Student: The target is an archaeal thioredoxin, with this sequence: MIPLISPENIKKEERHRVFVWFTSPGCVPCRNLEPVMLRLYYHWRKKVDFLRISVDEYPEFAQENDITSVPTLVYYKDGKEVGRLDGIIKAEDIERLLKA

The starting antibody Fv, numbered sequentially along each chain, is: VH: QVQLQQSGAELVKPGASVKLSCKASGYTFKYLIIQWVKQRPGQGLEWIGEIFPIFGESNYNQKFKGKATLTVDTSSSTAYMQLSSLTSEDSAVYYCANLDNYSAYWGQGTTLTVSS VL: DVVMTQTPLSLPVSLGDQASISCRSSQSLLSSRGYNLLHWYLQKPGQSPKLLIYKVSNRASGVPDRFSGSGSGTDFTLKISRVEAEDLGVYFCSQIDYDPITFGGGTKLEIK

In silico complex, binder last:
């Protein structure tokens, strides 16, 4: 499962590879991305932690991380941001980011 | 919080088949990967396989291919495991579970007794 | 398959003692993630397993801080700093890095 979490539970320094998905309940593009995210989660879950954060529940955290739109995907390795995706997000772009 | 409720104990004869059930609640069922685990007294725990309901995709421990068949019914939020060609070696407690990198949820277990 | 070997098989203790349980894997669990997907469970009589420690050293929610895990690669340890009556049962390690998921044979923690 891709858990919906609070920011203190990201623990990106304790996770070797973590993929954070910023969403909102009313976000149509987020709903359209969900099947793609779930298939990637199924194949990558033993190598990468997948987490979801609601920008509606945590607007200050979203602002602190420069989240200006949803969906936004942020990828961390050993606590360091490796890259992010926003706007129109395709499965191939996500896989390229996961392989970086 | 994920809750897994399993079907009741089964007493069956050798050669028969049995279908065990696992009803999930507390999370969207089709997104919940369901695993099955066998526990015999003194033999420890053996992972049988898993199913991801949204895709209908299963992954089996090679040891249990041909013995176990995993299915789901998304309308009832229920996962199933069918065990075929039963022998005394199949007598065990069977768990359904959701086992993840940072959490684990277990059903209460179903006791299967295969006896003449 | 990755074989998980636990020692001891039985661990008699007095209440208040420190307990230490070893788990060894047949191959390294440091493959692709940089940390080991090695978990510890406690199973009390008549109950299903309960998660104690995930990823070697992280306590699950509600687990007292007298439980600690350590190790890397092939050698892992669960420690209980002061055993209480509620800690009695069978402890299992498990790896989820490789398919199939495999479990140690168990260590029964019991009163002397």
């Amino acid at each position: 499962m891709i858990p919906l979490i609070s920011p203190e539970n990201i623990k990106k320094e304790e996770r070797h590879r973590v993929f954070v998905w910023f969403t909102s309940p009313g976000c149509v593009p987020c709903r359209n991305l969900e099947p793609v995210m779930l298939r990637l989660y199924y194949h990558w879950r033993k190598k990468v932690d997948f987490l979801r954060i609601s920008v509606d529940e945590y607007p200050e955290f979203a602002q602190e991380n420069d989240i200006t739109s949803v969906p936004t995907l942020v990828y961390y390795k050993d606590g360091k941001e490796v890259g992010r995706l926003d706007g129109i997000i395709k499965a191939e772009d996500i896989e390229r980011l996961l392989k970086a | 919080q994920v809750q897994l409720q399993q079907s009741g104990a089964e007493l069956v004869k050798p050669g028969a088949s049995v279908k065990l059930s696992c009803k999930a609640s507390g999370y969207t069922f089709k997104y919940l990967i369901i695993q099955w685990v066998k526990q015999r007294p003194g033999q420890g725990l053996e992972w049988i396989g898993e199913i991801f309901p949204i895709f209908g995709e299963s992954n089996y421990n090679q040891k249990f291919k041909g013995k176990a068949t995993l299915t789901v019914d998304t309308s009832s939020s229920t996962a199933y495991m069918q065990l075929s060609s039963l022998t005394s070696e199949d007598s065990a407690v069977y768990y359904c579970a959701n086992l993840d990198n940072y959490s684990a949820y277990w059903g209460q277990g179903t006791t299967l007794t295969v006896s003449s | 398959d990755v074989v998980m070997t636990q020692t001891p098989l039985s661990l008699p203790v007095s209440l208040g003692d420190q307990a230490s349980i070893s788990c060894r894997s047949s191959q390294s669990l440091l493959s692709s993630r940089g940390y080991n997907l090695l978990h510890w469970y406690l199973q009390k009589p008549g109950q299903s397993p309960k998660l104690l420690i995930y990823k070697v050293s992280n306590r699950a929610s509600g687990v007292p801080d007298r439980f600690s895990g350590s190790g890397s690669g092939t050698d892992f340890t669960l420690k209980i700093s002061r055993v209480e009556a509620e800690d009695l049962g069978v402890y299992f390690c498990s790896q989820i890095d490789y398919d199939p998921i495999t479990f140690g044979g168990g260590t029964k923690l019991e009163i002397k």

Tutor: All the structures and binding outcomes we discuss come from computer prediction rather than measurement.

Student: Suppose the first trial introduces VH L32→Y, VH D100→E and VL R33→Y. What happens to binding?

Tutor: Predicted binding increases, so this becomes the reference. VH L32 has no lasting contact, whereas tyrosine reaches target M1. VH position 100 trades a hydrogen bond to target Y41 for a salt bridge with R45. VL R33 bonds to the target's R45 and K46 backbone and pairs with D49; tyrosine instead rests against R17, W44 and K47. A ring may suit this basic patch better than another positive charge, but no swap can take sole credit.

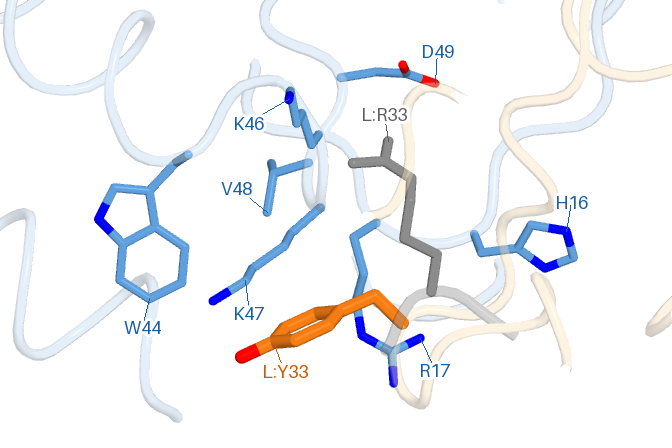
VL R33→Y near target R17, W44, K47 and D49, with the old side chain gray, the new one orange and target residues blue. Throughout, dashed lines are the polar contacts of just the one model drawn; the discussion ignores those that don't recur across predictions.

Student: Is VH E57→Q expected to increase affinity for the target?

Tutor: No; a decrease is expected, and the reference stands. In CDR-H2, glutamine still lies against target Y42 but lacks glutamate's salt bridge with R39. Elsewhere, VL Y54 loses target E13, and VL K55 comes near the similarly charged target R15. The missing bridge therefore need not be the cause.

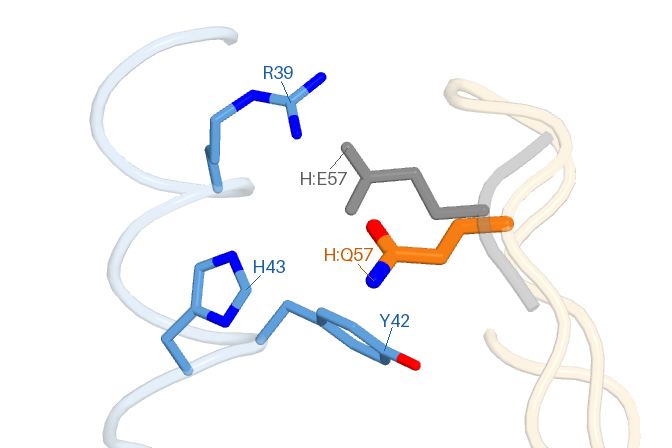
VH E57→Q with target R39, Y42 and H43.

Student: Which direction does binding move with VH Y31→E, VL Y33→W and VL G34→I?

Tutor: Downward, in the prediction, so none is kept. In CDR-H1, VH Y31 touches target L38 and hydrogen bonds to E34; glutamate loses both and brings its negative charge close to E34. Tryptophan at VL 33 keeps the tyrosine's partners, while isoleucine at VL 34 loses glycine's backbone bond to target H16. The repulsion and the lost bonds are all plausible causes.

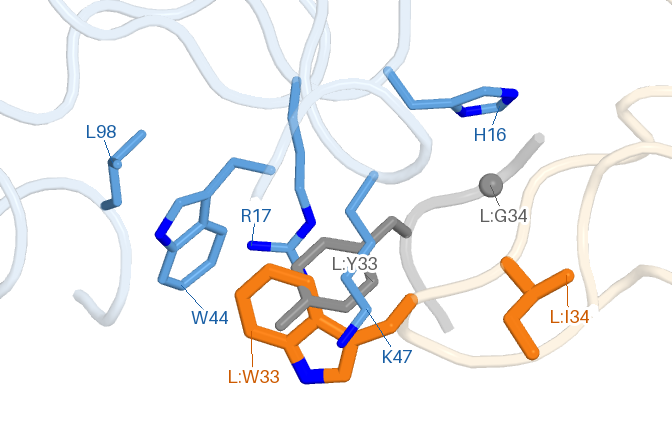
VL Y33→W and VL G34→I with target H16, R17, W44 and K47.

Student: If I introduce VH I54→F, what happens to binding?

Tutor: It increases in the model, giving a new reference. Isoleucine only grazes target L38, while phenylalanine settles against both P35 and L38. The larger ring in CDR-H2 probably covers more of this nonpolar helix surface.

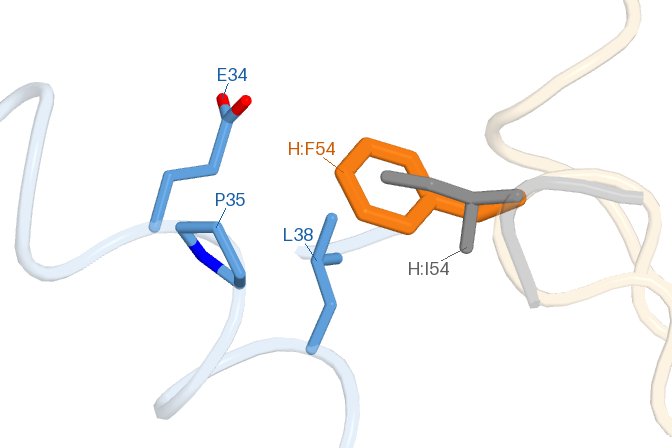
VH I54→F beside target E34, P35 and L38.

Student: Is VL Y35→R expected to raise affinity?

Tutor: No; little change is expected, and tyrosine stays. From CDR-L1 it touches target H16, K47 and D49, and hydrogen bonds to D49 and the backbone of H16 and R17. Arginine replaces that network with a salt bridge to D49 and a bond to the R45 backbone, apparently an even trade.

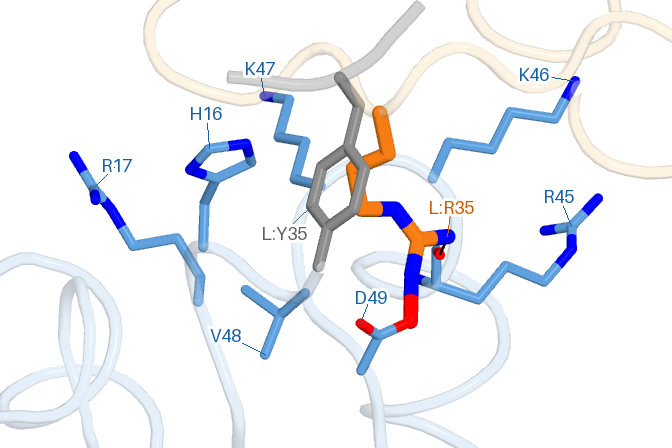
VL Y35→R among target H16, R17, R45 and D49.

Student: Which way does binding move with VH F54→Q, VL L37→F and VL D99→N?

Tutor: Sharply downward, by prediction, so the reference is unchanged. Glutamine at VH 54 keeps target L38 but lets go of P35. VL 37 touches target K46 with either side chain, and VL 99 goes from a salt bridge with K46 to a neutral hydrogen bond. Less nonpolar cover and a lost charge pair may both contribute.

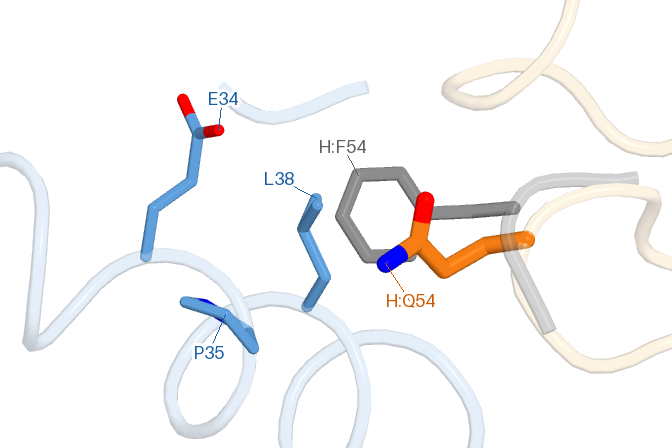
VH F54→Q beside target E34, P35 and L38.

Student: Say I introduce VH Y31→W, VH E100→D and VL K55→N. What happens to binding?

Tutor: Predicted binding falls steeply and the antibody docks differently, so we keep the reference. Tryptophan at VH 31 lies against target L38 and R39, without tyrosine's bonds to M1 and E34. VH 100 loses its salt bridge with target R45 and VL 55 its bridge with D49, and both are left with only glancing contacts. With the whole pose shifted, these losses could be either causes or consequences.

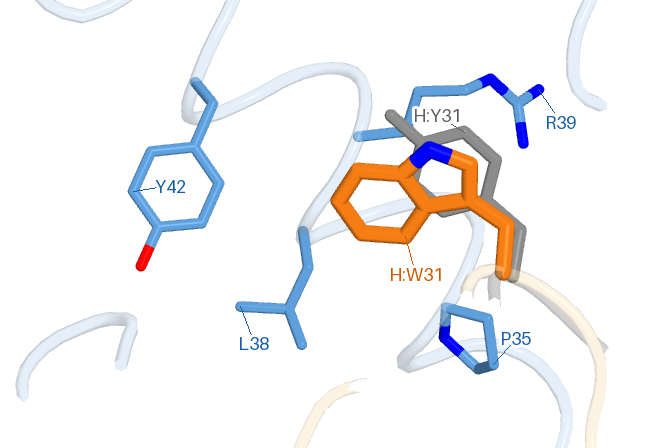
VH Y31→W near target P35, L38, R39 and Y42, with the old binder overlaid on the new pose.

Student: Is VL Y35→E expected to increase affinity?

Tutor: No; it is expected to lower it, and tyrosine remains. Glutamate keeps the contact with target K47 and the bond to the H16 backbone, but loses the bonds to R17 and D49. It also puts a negative charge beside D49. Since arginine is tolerated here, repulsion is a likely explanation.

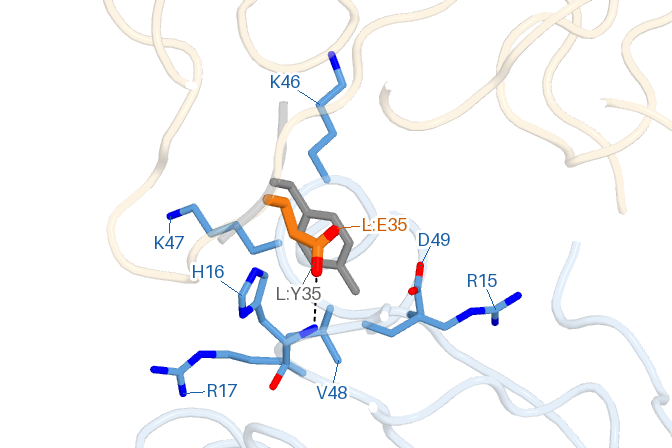
VL Y35→E among target H16, R17, K47 and D49.

Student: Which direction does binding move with VH I33→L?

Tutor: Nowhere; the prediction stays about flat, and isoleucine is retained. This CDR-H1 residue touches target Y42 and R45, while leucine touches only Y42. A similarly sized hydrophobic side chain against Y42 seems sufficient.

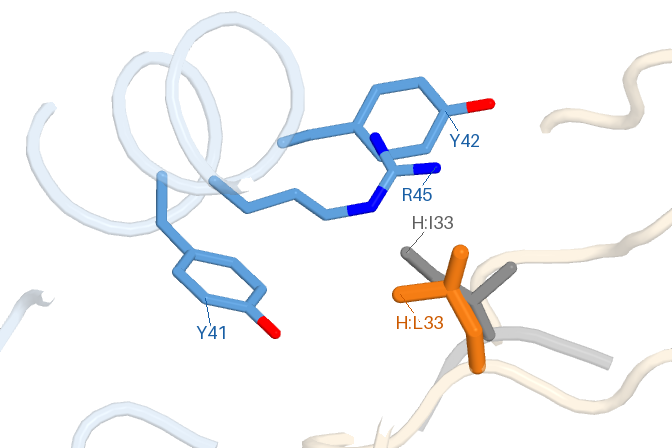
VH I33→L with target Y41, Y42 and R45.

Student: Suppose I introduce VH E50→K, VH F54→Y and VH F55→W. What happens to binding?

Tutor: Predicted binding drops greatly, and the reference holds. In the reference, VH E50 bonds to target Y42 and pairs with R45, while the two phenylalanines cover P35 and L38. The variant has no reliable pose, so its contacts cannot explain the result. Lysine facing R45 could be repelled, and the enlarged rings might fit poorly, but both ideas are conjecture.

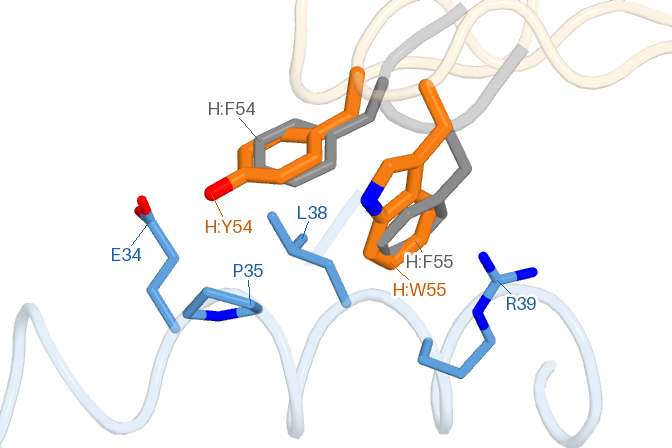
VH F54→Y and VH F55→W with target E34, P35, L38 and R39.

Student: Should we expect VL S32→R to increase affinity?

Tutor: No; a decrease is expected, so serine stays. Its backbone hydrogen bonds to target R17, whereas arginine hardly reaches that residue. VH F55 also loses target P35. An extra positive charge near R17 may push this part of CDR-L1 away.

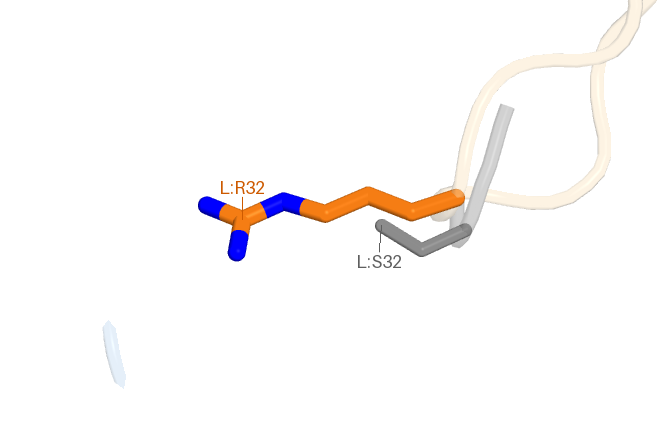
VL S32→R, with no target residue near enough to be drawn.

Student: Which way does binding move with VH E57→N?

Tutor: It stays roughly level in the model, and the reference keeps glutamate. The shorter asparagine loses the salt bridge with target R39 and only brushes Y42. That suggests the bridge is dispensable, and that its loss alone does not explain the glutamine result.

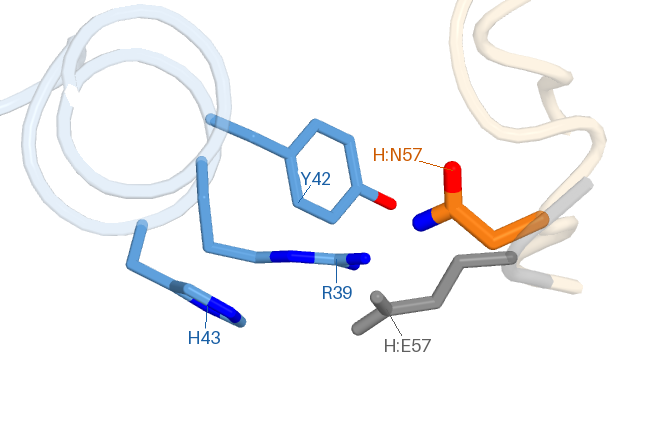
VH E57→N with target R39, Y42 and H43.

Student: If I introduce VL I96→E, what happens to binding?

Tutor: Predicted binding increases, and this becomes the reference. In CDR-L3, isoleucine makes a backbone hydrogen bond to target K46; glutamate lies against that lysine instead. No salt bridge appears, though a negative charge may suit the basic loop. Meanwhile, VH E100 leaves target R45 to bond with Y41 and the M1 backbone, and VH E50 gains packing against Y42, so some benefit may be indirect.

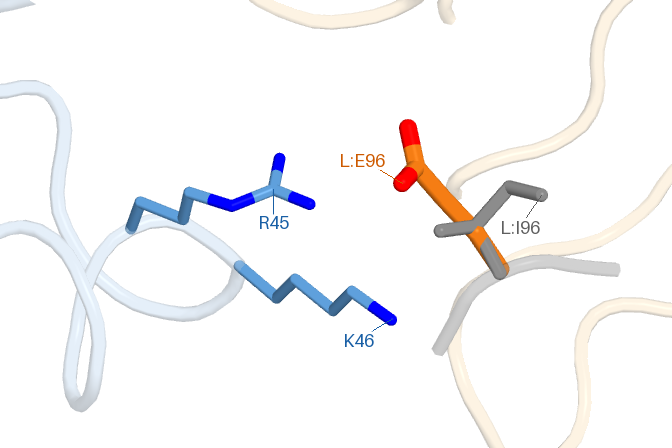
VL I96→E beside target R45 and K46.

Student: Is VH E57→L expected to increase affinity?

Tutor: No; essentially no change is expected, and glutamate stays. Leucine keeps the contact with target Y42 and gives up the R39 salt bridge. Like asparagine, it suggests that charge is optional here. The local contacts leave unclear why only glutamine fares worse.

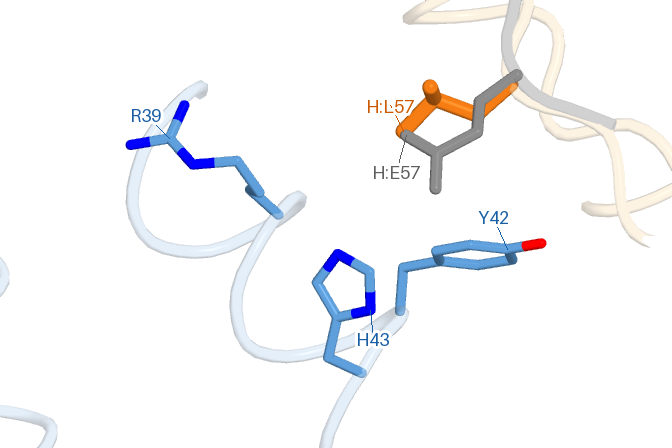
VH E57→L with target R39, Y42 and H43.

Student: Which direction does binding move with VL Y35→Q?

Tutor: Neither way; predicted binding is about the same, and the reference stands. Tyrosine touches target R15, H16 and K47 and bonds to D49 and the H16 and R17 backbone. Glutamine retains only K47. So many contacts can evidently be spared, which supports charge repulsion as the problem with glutamate.

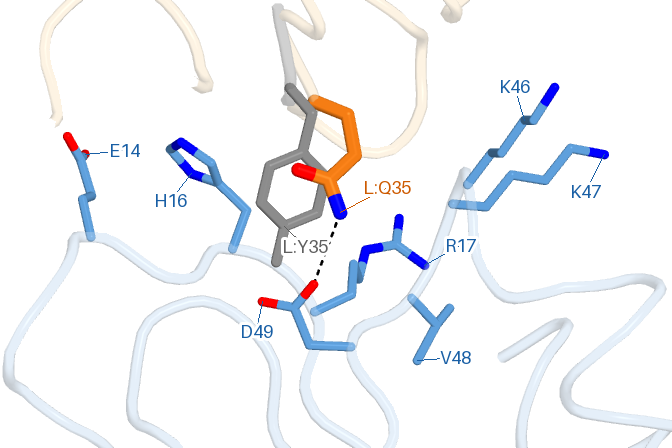
VL Y35→Q among target H16, R17, K47 and D49.

Student: Say I introduce VH E50→Y, VL G34→Y and VL Y54→N. What happens to binding?

Tutor: A large decrease is predicted, so none is adopted. VH 50 loses its hold on target Y42 and R45. Tyrosine at VL 34 touches target R15 but forfeits glycine's backbone bond to H16, and the framework position VL 54 loses its bond and packing with target E13. Any of these losses could matter.

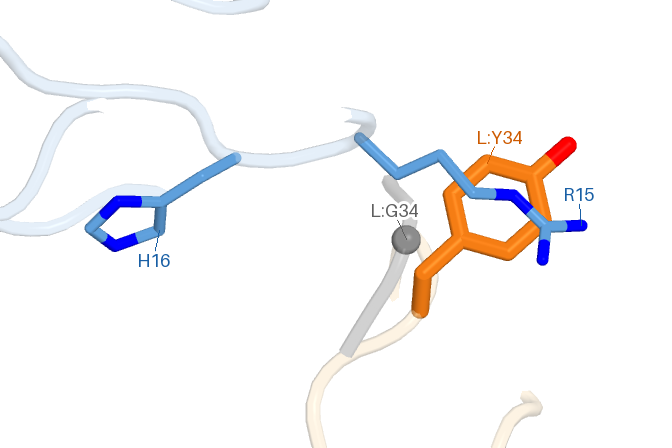
VL G34→Y near target R15 and H16.

Student: Which design is best overall, and what does this target want?

Tutor: The best carries VH L32→Y, VH I54→F, VH D100→E, VL R33→Y and VL I96→E. It is predicted to bind far better than the start, with a confidently modelled interface. Its sequence is: VH: QVQLQQSGAELVKPGASVKLSCKASGYTFKYYIIQWVKQRPGQGLEWIGEIFPFFGESNYNQKFKGKATLTVDTSSSTAYMQLSSLTSEDSAVYYCANLENYSAYWGQGTTLTVSS VL: DVVMTQTPLSLPVSLGDQASISCRSSQSLLSSYGYNLLHWYLQKPGQSPKLLIYKVSNRASGVPDRFSGSGSGTDFTLKISRVEAEDLGVYFCSQEDYDPITFGGGTKLEIK

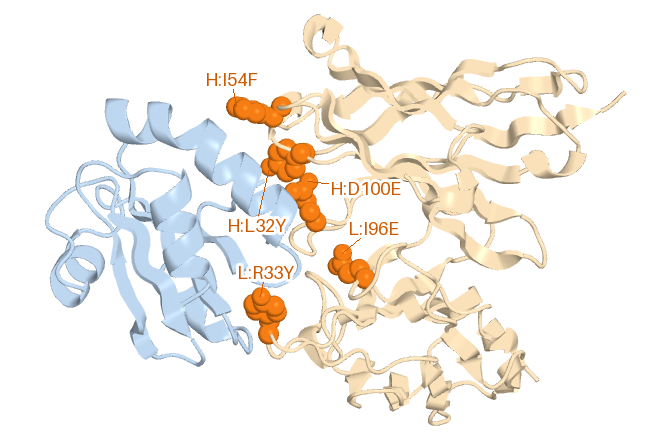
The whole final complex, with the target pale blue, the binder pale orange and side chains that differ from the start as orange spheres.

Tutor: The predictions favor hydrophobic cover on the target's helical face, with VH F52, F54 and F55 over L38 and its neighbors, and isoleucine or leucine at VH 33 against Y42. They also favor acidic side chains facing the basic loop: VH E50 at target R45, and VL E96 and D99 at K46. Of these, single swaps directly support the gains from VH F54 and VL E96.

The favored design also places VH Y31 and Y32 at target M1, VH E100 at M1 and Y41, and VL Y33 against R17, W44 and K47. VL Y54 and K55 meet target E13, and VL G34 bonds to H16. Replacing VH E50 or VL G34 accompanies a predicted decline each time, though always alongside other swaps.

VH 57 and VL 35 are more forgiving, but the predictions argue against glutamine at VH 57. Above all, they favor keeping like charges apart: avoid an acid at VL 35 beside target D49, arginine at VL 32 near R17, and probably an acid at VH 31 beside E34.